# A nanobody against a GIY-YIG domain protein

The surface we are looking at combines the largely hydrophobic face of a helix, a neighboring strand with an exposed tryptophan, and loops carrying polar and charged side chains. It belongs to our target, a GIY-YIG domain-containing protein from a viral metagenome, and the binder covering it is a nanobody. Every structure and outcome here is computed, and none is measured in an experiment.

Target sequence: MWNVYLLEDLDHKRTYVGATLDIHRRLLQHNGIQAGGARATSGREWSRVCHVTGFPHQKSALQFEWKWKNLSKKEVGKTALGRRIQALIVLLNLEQSTSKATDYKEYVDNLQVVWEDSRNVVDV

Starting nanobody: EVQLVESGGGVVQPGGSLRLSCVASRITFKLLLMAWYRQTPGNQRDWLATILYGGNTNYADSVKGRFTVSRDNAKNTVYLQMNSLRPEDTALYYCRDRVNNYWGQGTLVTVSS

The predicted pose of the binder on its target:
């Protein structure tokens, strides 16, 4: 099952959007625990904010990932996380990720967002 | 300055219901991603539910089916409807603006006969 995921670093300064078949292994790679991370995530500690699932195939996940990144670049909000979340809201309200993508209504398993913030409670 | 204020806590019998509110004041932004947590003495805050501006939600397994998060964007308010309450639900309940990292002061829920 393909997933599109959103990372935030521990300092709440940077975010990253990616796609993978294995969100747990991919996070280990981004955090430098396993080989195969990304240059953009190197040297920082990351946690997963959410992942999106329900994609019928890899192509639909990659189209969603691309659109999420593209929409994020157009956002002017104060924080990196705010720009990603605002972009996600816009994206989820579209009929399809890109003009040639499968309509979300045609997904067998419905597009779902899973929020993973259970471990991100800082000092209170 | 921005303030989140929870309300609606109180004492209720097991099996009862409560509705919590979290009102944001003096904000110049949308409440893009809001969450509810609870805390018992000596423990970390436990995540309960998250709600996106457009209404998408997720729940912790411990409350799924019993708690419902909702929002009224015109009132800058997020709600937590708590049904079938159990003694282990006794806690301070907090709302959080996940994007901007604001927390409320908490509202106390006590489930006791």

Numbering runs sequentially along each chain and follows no antibody scheme. Replacements are always in the nanobody, and we compare each variant with the working design, the best one up to that point.

## The strand and the adjoining helix

We begin with K30→Q + N58→Y. K30, in CDR1, only grazes the target's Q86. N58, in CDR2, lies against target V114 and W115 and hydrogen-bonds to the backbone of V113 and W115.

Predicted binding is stronger, and this becomes the working design. Q30 remains peripheral, while Y58 gives up the backbone bonds and rests against V113 and W115. Nanobody N56 also loses its hydrogen bond to W115. An aromatic ring plausibly suits this nonpolar patch, though this pair alone cannot tell us which replacement helps.

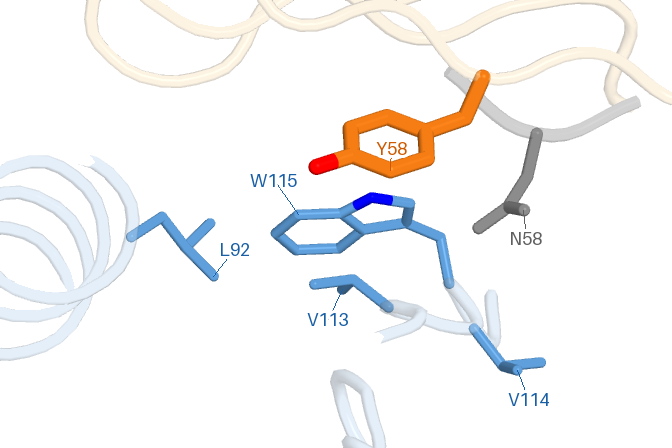
N58→Y beside target V113 and W115, with the old side chain in gray, the new one in orange and target residues in blue. Each close-up shows one of several predicted models, with close polar atoms joined by dashes; only those that persist from model to model count as bonds in the text.

Next comes L52→P, where the CDR2 leucine sits against the target's I89 and W115. The variant ranks far lower, and the calculation finds no reliable pose. Proline reaches less far and constrains the backbone, so it may both uncover this patch and distort the loop.

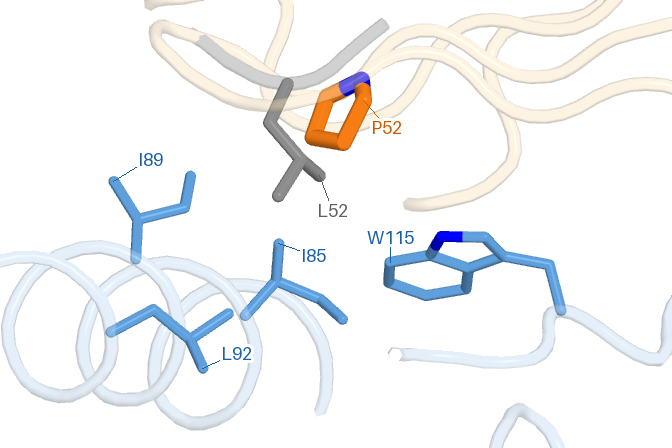
L52→P near target I85, I89, L92 and W115.

In Y58→N + R98→N, we replace the tyrosine on the target strand and a CDR3 arginine that forms a salt bridge with target D117. The calculation strongly disfavors the pair and leaves its placement uncertain. Losing the ring, the positive charge or both could be responsible.

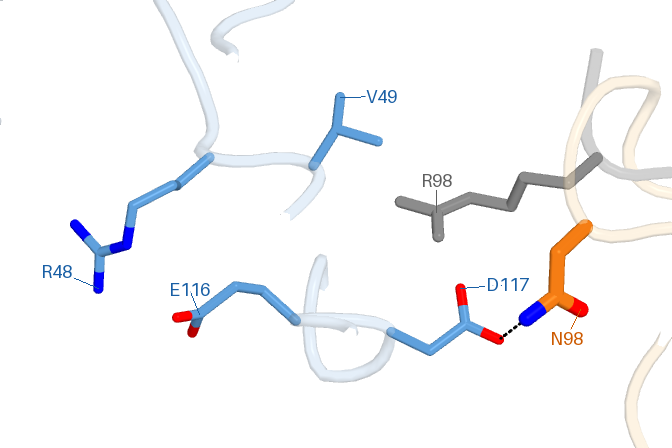
R98→N near target V49, E116 and D117.

Now take L32→I + R98→Q. L32, in CDR1, lies along the target helix at G82, Q86 and I89, while R98 pairs with D117. This variant underperforms badly in silico, with no dependable binding geometry. Glutamine cannot form a salt bridge and isoleucine branches closer to the backbone, but we cannot separate their effects.

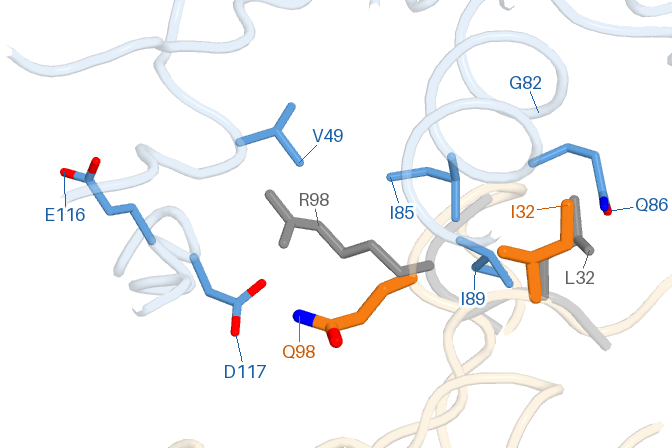
R98→Q and L32→I laid onto the earlier design's pose, near target G82, Q86, I89 and D117.

T50→R changes a small CDR2 residue that touches the target's W115. Predicted binding is much weaker. The arginine keeps that contact and adds a salt bridge to target D117 and a hydrogen bond to S118. However, the pose shifts: nanobody Y37 loses its contacts with D117, and V99 leaves target L81. The long side chain probably fits only by displacing the nanobody, so attractive new bonds need not improve the whole interface.

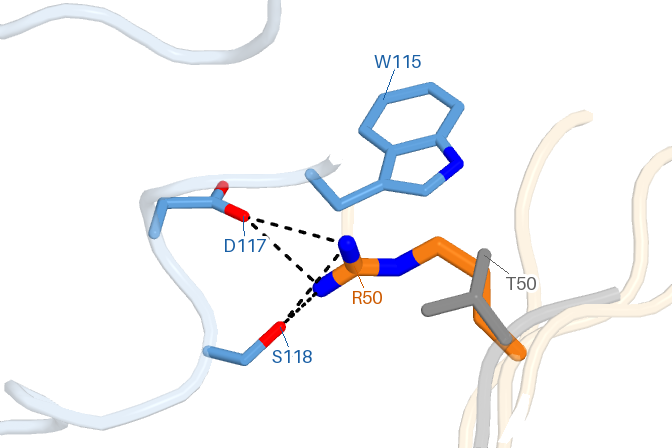
T50→R beside target W115, D117 and S118.

## CDR3 and CDR1 along the helix

V99→L lengthens a CDR3 residue nestled against L81, G82 and I85 of the target helix. It ranks far below the working design and yields no trustworthy pose. Both side chains are hydrophobic, which suggests that the room beside the helix suits the smaller valine.

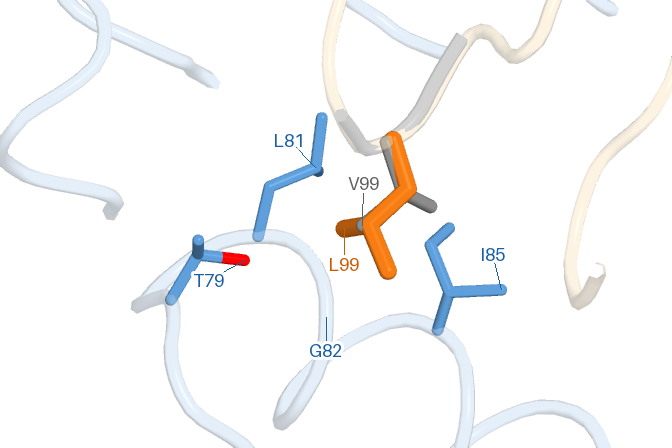
V99→L laid onto the earlier design's pose, near target T79, L81, G82 and I85.

Y58→H + V99→I alters both the ring on target V113 and W115 and that same valine on the helix. The combination is computed to be highly unfavorable, and no convincing complex emerges. Isoleucine, like leucine, could crowd the helix, but the smaller, more polar ring at 58 may contribute too.

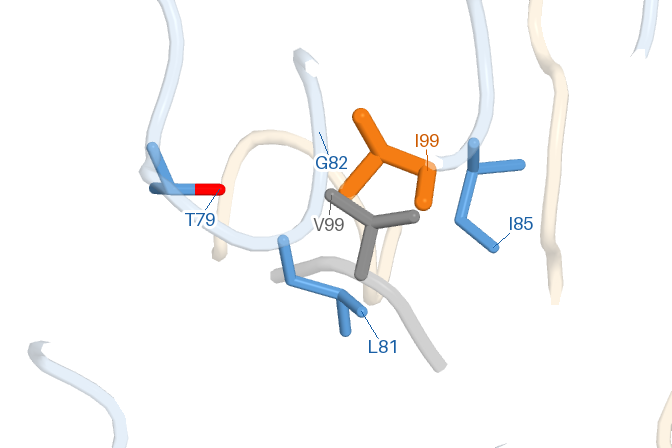
V99→I near target T79, L81, G82 and I85.

Consider L33→V + N101→H. L33, in CDR1, spans the target's I85 and W115, and N101, in CDR3, just brushes its H12. The variant ranks much lower. Yet V33 retains both partners, and H101 leans on H12 and hydrogen-bonds to it and to target E8. Elsewhere, nanobody L32 gains target I85, R98 sits less closely against D117, and V99 leaves G82. These contacts do not readily explain so large a drop.

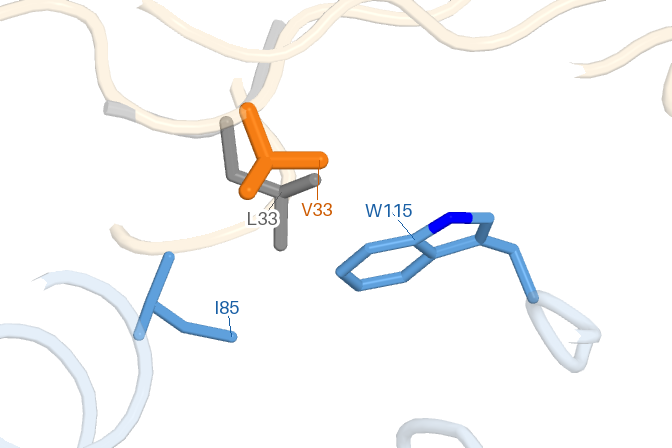
L33→V beside target I85 and W115.

With L32→I + N100→S, we change the leucine on target G82, Q86 and I89, along with a CDR3 asparagine that hardly reaches target T79. The calculation heavily disfavors this variant and cannot place it with confidence. Suspicion falls on isoleucine, now present in both this pair and an earlier poor one, although N100 could be supporting its own loop.

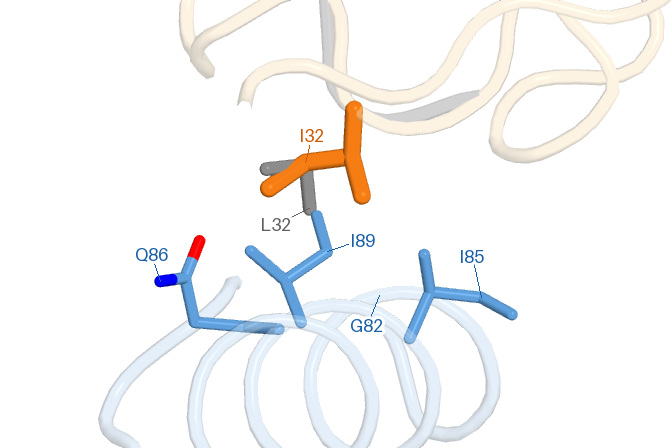
L32→I laid onto the earlier design's pose, near target G82, I85, Q86 and I89.

L32→F changes only that helix-facing leucine. Predicted binding is far weaker, with no settled pose. Because the target's G82 has no side chain, it may leave a shallow hollow that accommodates leucine better than a broad, rigid ring.

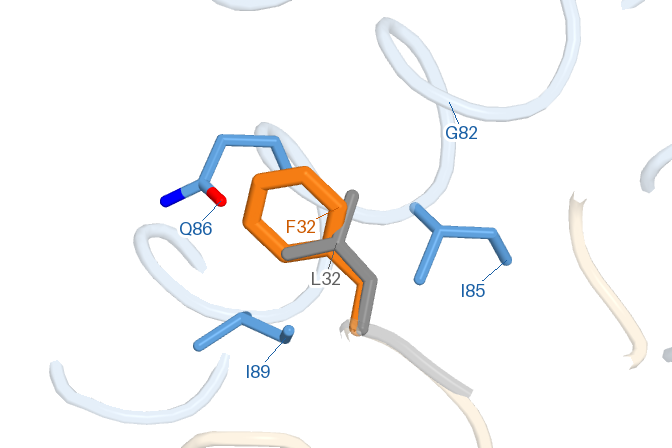
L32→F laid onto the earlier design's pose, near target G82, I85, Q86 and I89.

## CDR2 and the neighboring contacts

Y58→N restores the starting residue in place of the tyrosine on target V113 and W115, while keeping Q30. This variant ranks lower. N58 touches V114 and W115 and regains a backbone hydrogen bond to W115. Nanobody N56 recovers its bond to W115 as well, while Y37 sits less closely against target D117.

We can now credit tyrosine with a benefit of its own, probably from covering nonpolar surface. This drop is also milder than that of Y58→N + R98→N, which implicates the loss of the arginine in that pair.

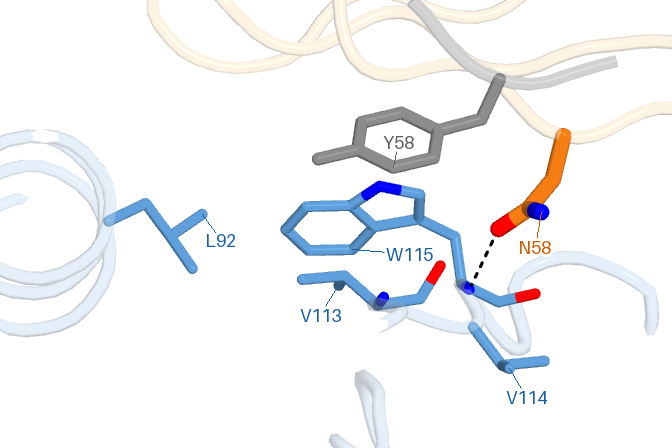
Y58→N beside target L92, V113, V114 and W115.

L52→I + N101→F replaces the leucine on target I89 and W115 and the asparagine at the edge of target H12. It underperforms by a wide margin in silico, and its position on the target is unresolved. Position 52 may need leucine's particular shape, as the proline result also allows, but the new ring at 101 could equally be the cause.

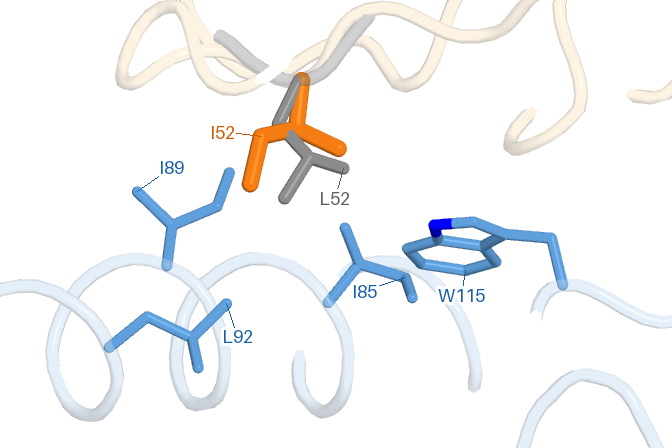
L52→I laid onto the earlier design's pose, near target I85, I89, L92 and W115.

In L32→N + R96→K, the helix-facing leucine changes together with another CDR3 arginine that forms a salt bridge with target D117. The pair is computed to be very unfavorable and gives no reliable pose. Asparagine puts a polar group on a largely nonpolar surface, while lysine keeps the charge with different reach and geometry. Either could matter.

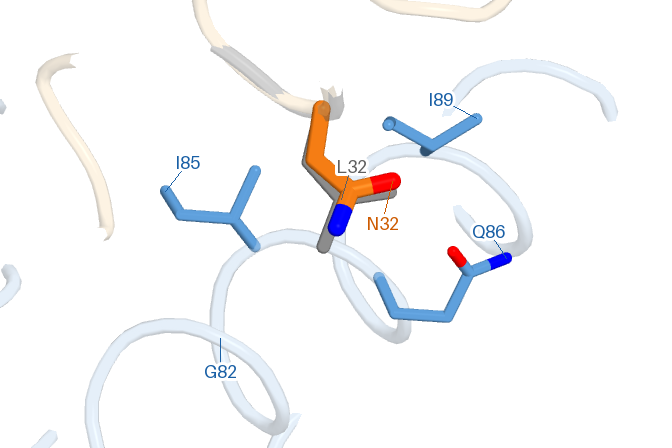
L32→N laid onto the earlier design's pose, near target G82, I85, Q86 and I89.

Y58→V + R98→K exchanges the tyrosine on the target strand and the arginine lying against target D117. Predicted binding falls steeply, and the complex is poorly defined. Valine covers less surface, and lysine lacks arginine's flat, hydrogen-bonding tip. Keeping a positive charge is not enough in this combination, though lysine is not tested alone.

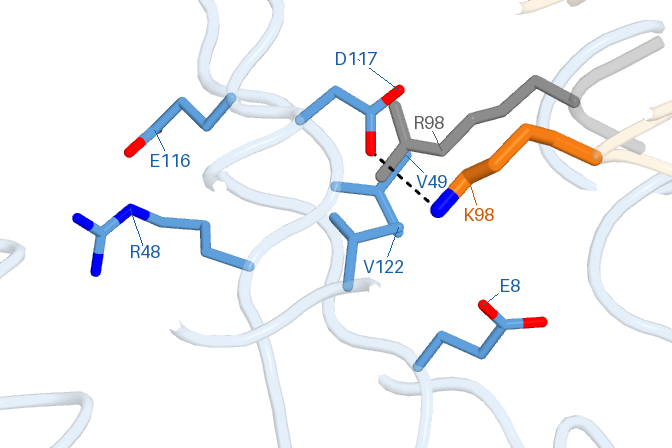
R98→K near target E8, V49, E116 and D117.

## The histidine loop and the helix face

L32→H + N101→L changes the leucine on target G82, Q86 and I89 and the asparagine skimming H12. The variant ranks far lower, without a credible pose. A polar ring may fit the helix poorly, consistent with the other replacements at 32, so we learn little about leucine at 101.

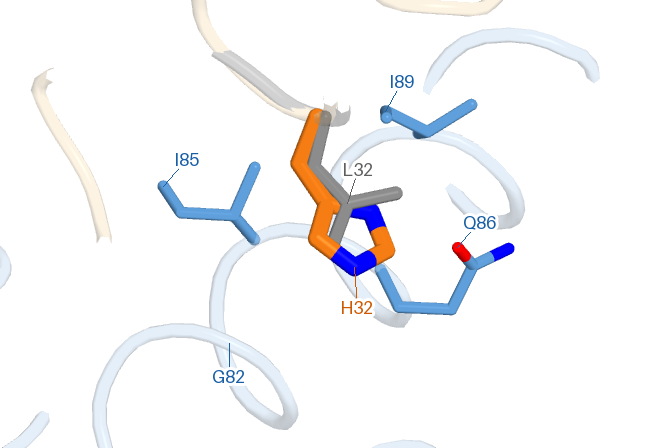
L32→H laid onto the earlier design's pose, near target G82, I85, Q86 and I89.

N101→M changes only the asparagine that marginally contacts target H12. The calculation favors it, and we carry it forward as the working design, alongside Q30 and Y58. Methionine now rests against H12, and nanobody L32 gains contact with target K78. Y37 loses its hydrogen bond to D117, and V99 leaves G82.

A flexible, unbranched side chain may settle well against the histidine ring. Histidine, phenylalanine and leucine at 101 all come paired with other replacements, so we cannot say methionine is uniquely suitable.

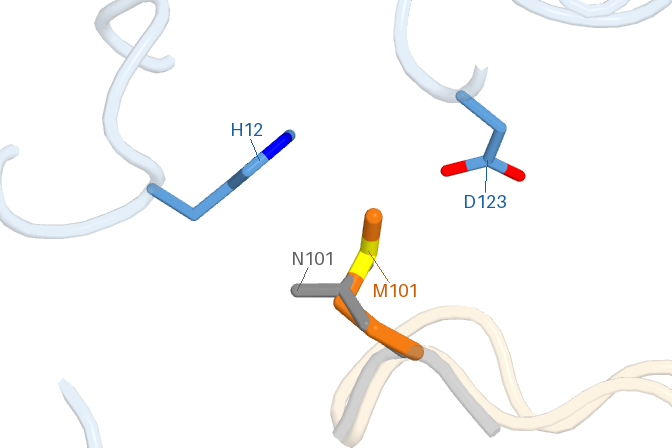
N101→M near target H12 and D123.

On this background we try L32→F, with the leucine now touching target K78 as well as G82, Q86 and I89. It is strongly disfavored by the calculation, again with no dependable pose. The ring appears to fit this site poorly whether position 101 holds asparagine or methionine.

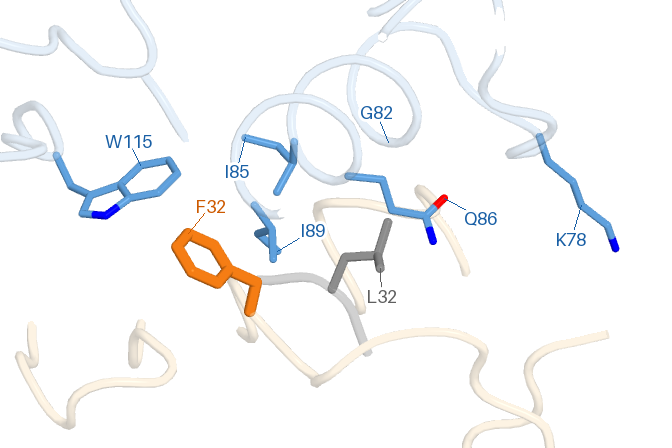
L32→F near target K78, G82, I85, Q86 and I89.

## What this target asks of a binder

The best design overall carries K30→Q + N58→Y + N101→M. It ranks far higher than the starting nanobody, and its interface is predicted with confidence.

Final nanobody: EVQLVESGGGVVQPGGSLRLSCVASRITFQLLLMAWYRQTPGNQRDWLATILYGGNTYYADSVKGRFTVSRDNAKNTVYLQMNSLRPEDTALYYCRDRVNMYWGQGTLVTVSS

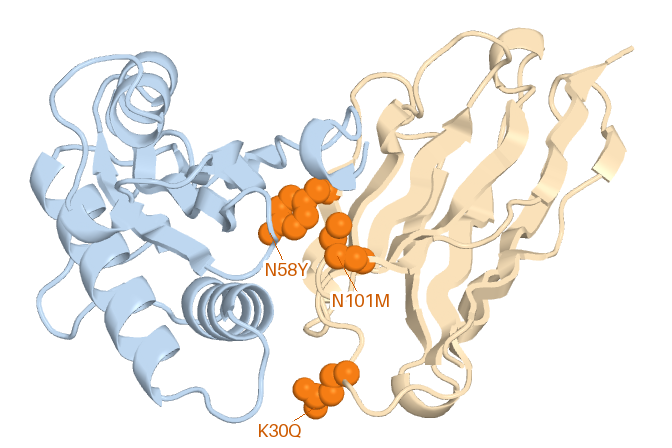
The final complex, with the target in pale blue, the nanobody in pale orange and side chains that differ from the start as orange spheres.

The predictions favor closely fitted aliphatic side chains along the target helix. Nanobody L32 covers K78, G82, Q86 and I89, and V99 meets L81 and I85, while L33 and L52 link the helix to the target's W115. Around that tryptophan, they favor a small residue at nanobody position 50 and tyrosine at 58.

On the polar side, the predictions support keeping nanobody R98, which in the final model forms salt bridges with target E8 and D117, although its replacements are tested only in pairs. Framework residues Y37 and W47 rest against target S118. Methionine is favored at 101, against the target's H12, while Q30 has no demonstrated benefit of its own.

The clearest things to avoid are phenylalanine at 32, leucine at 99, proline at 52 and arginine at 50, each strongly disfavored by itself. Overall, the calculations favor preserving the fit at the helix and adding nonpolar contact at its margins, even at the cost of some hydrogen bonds.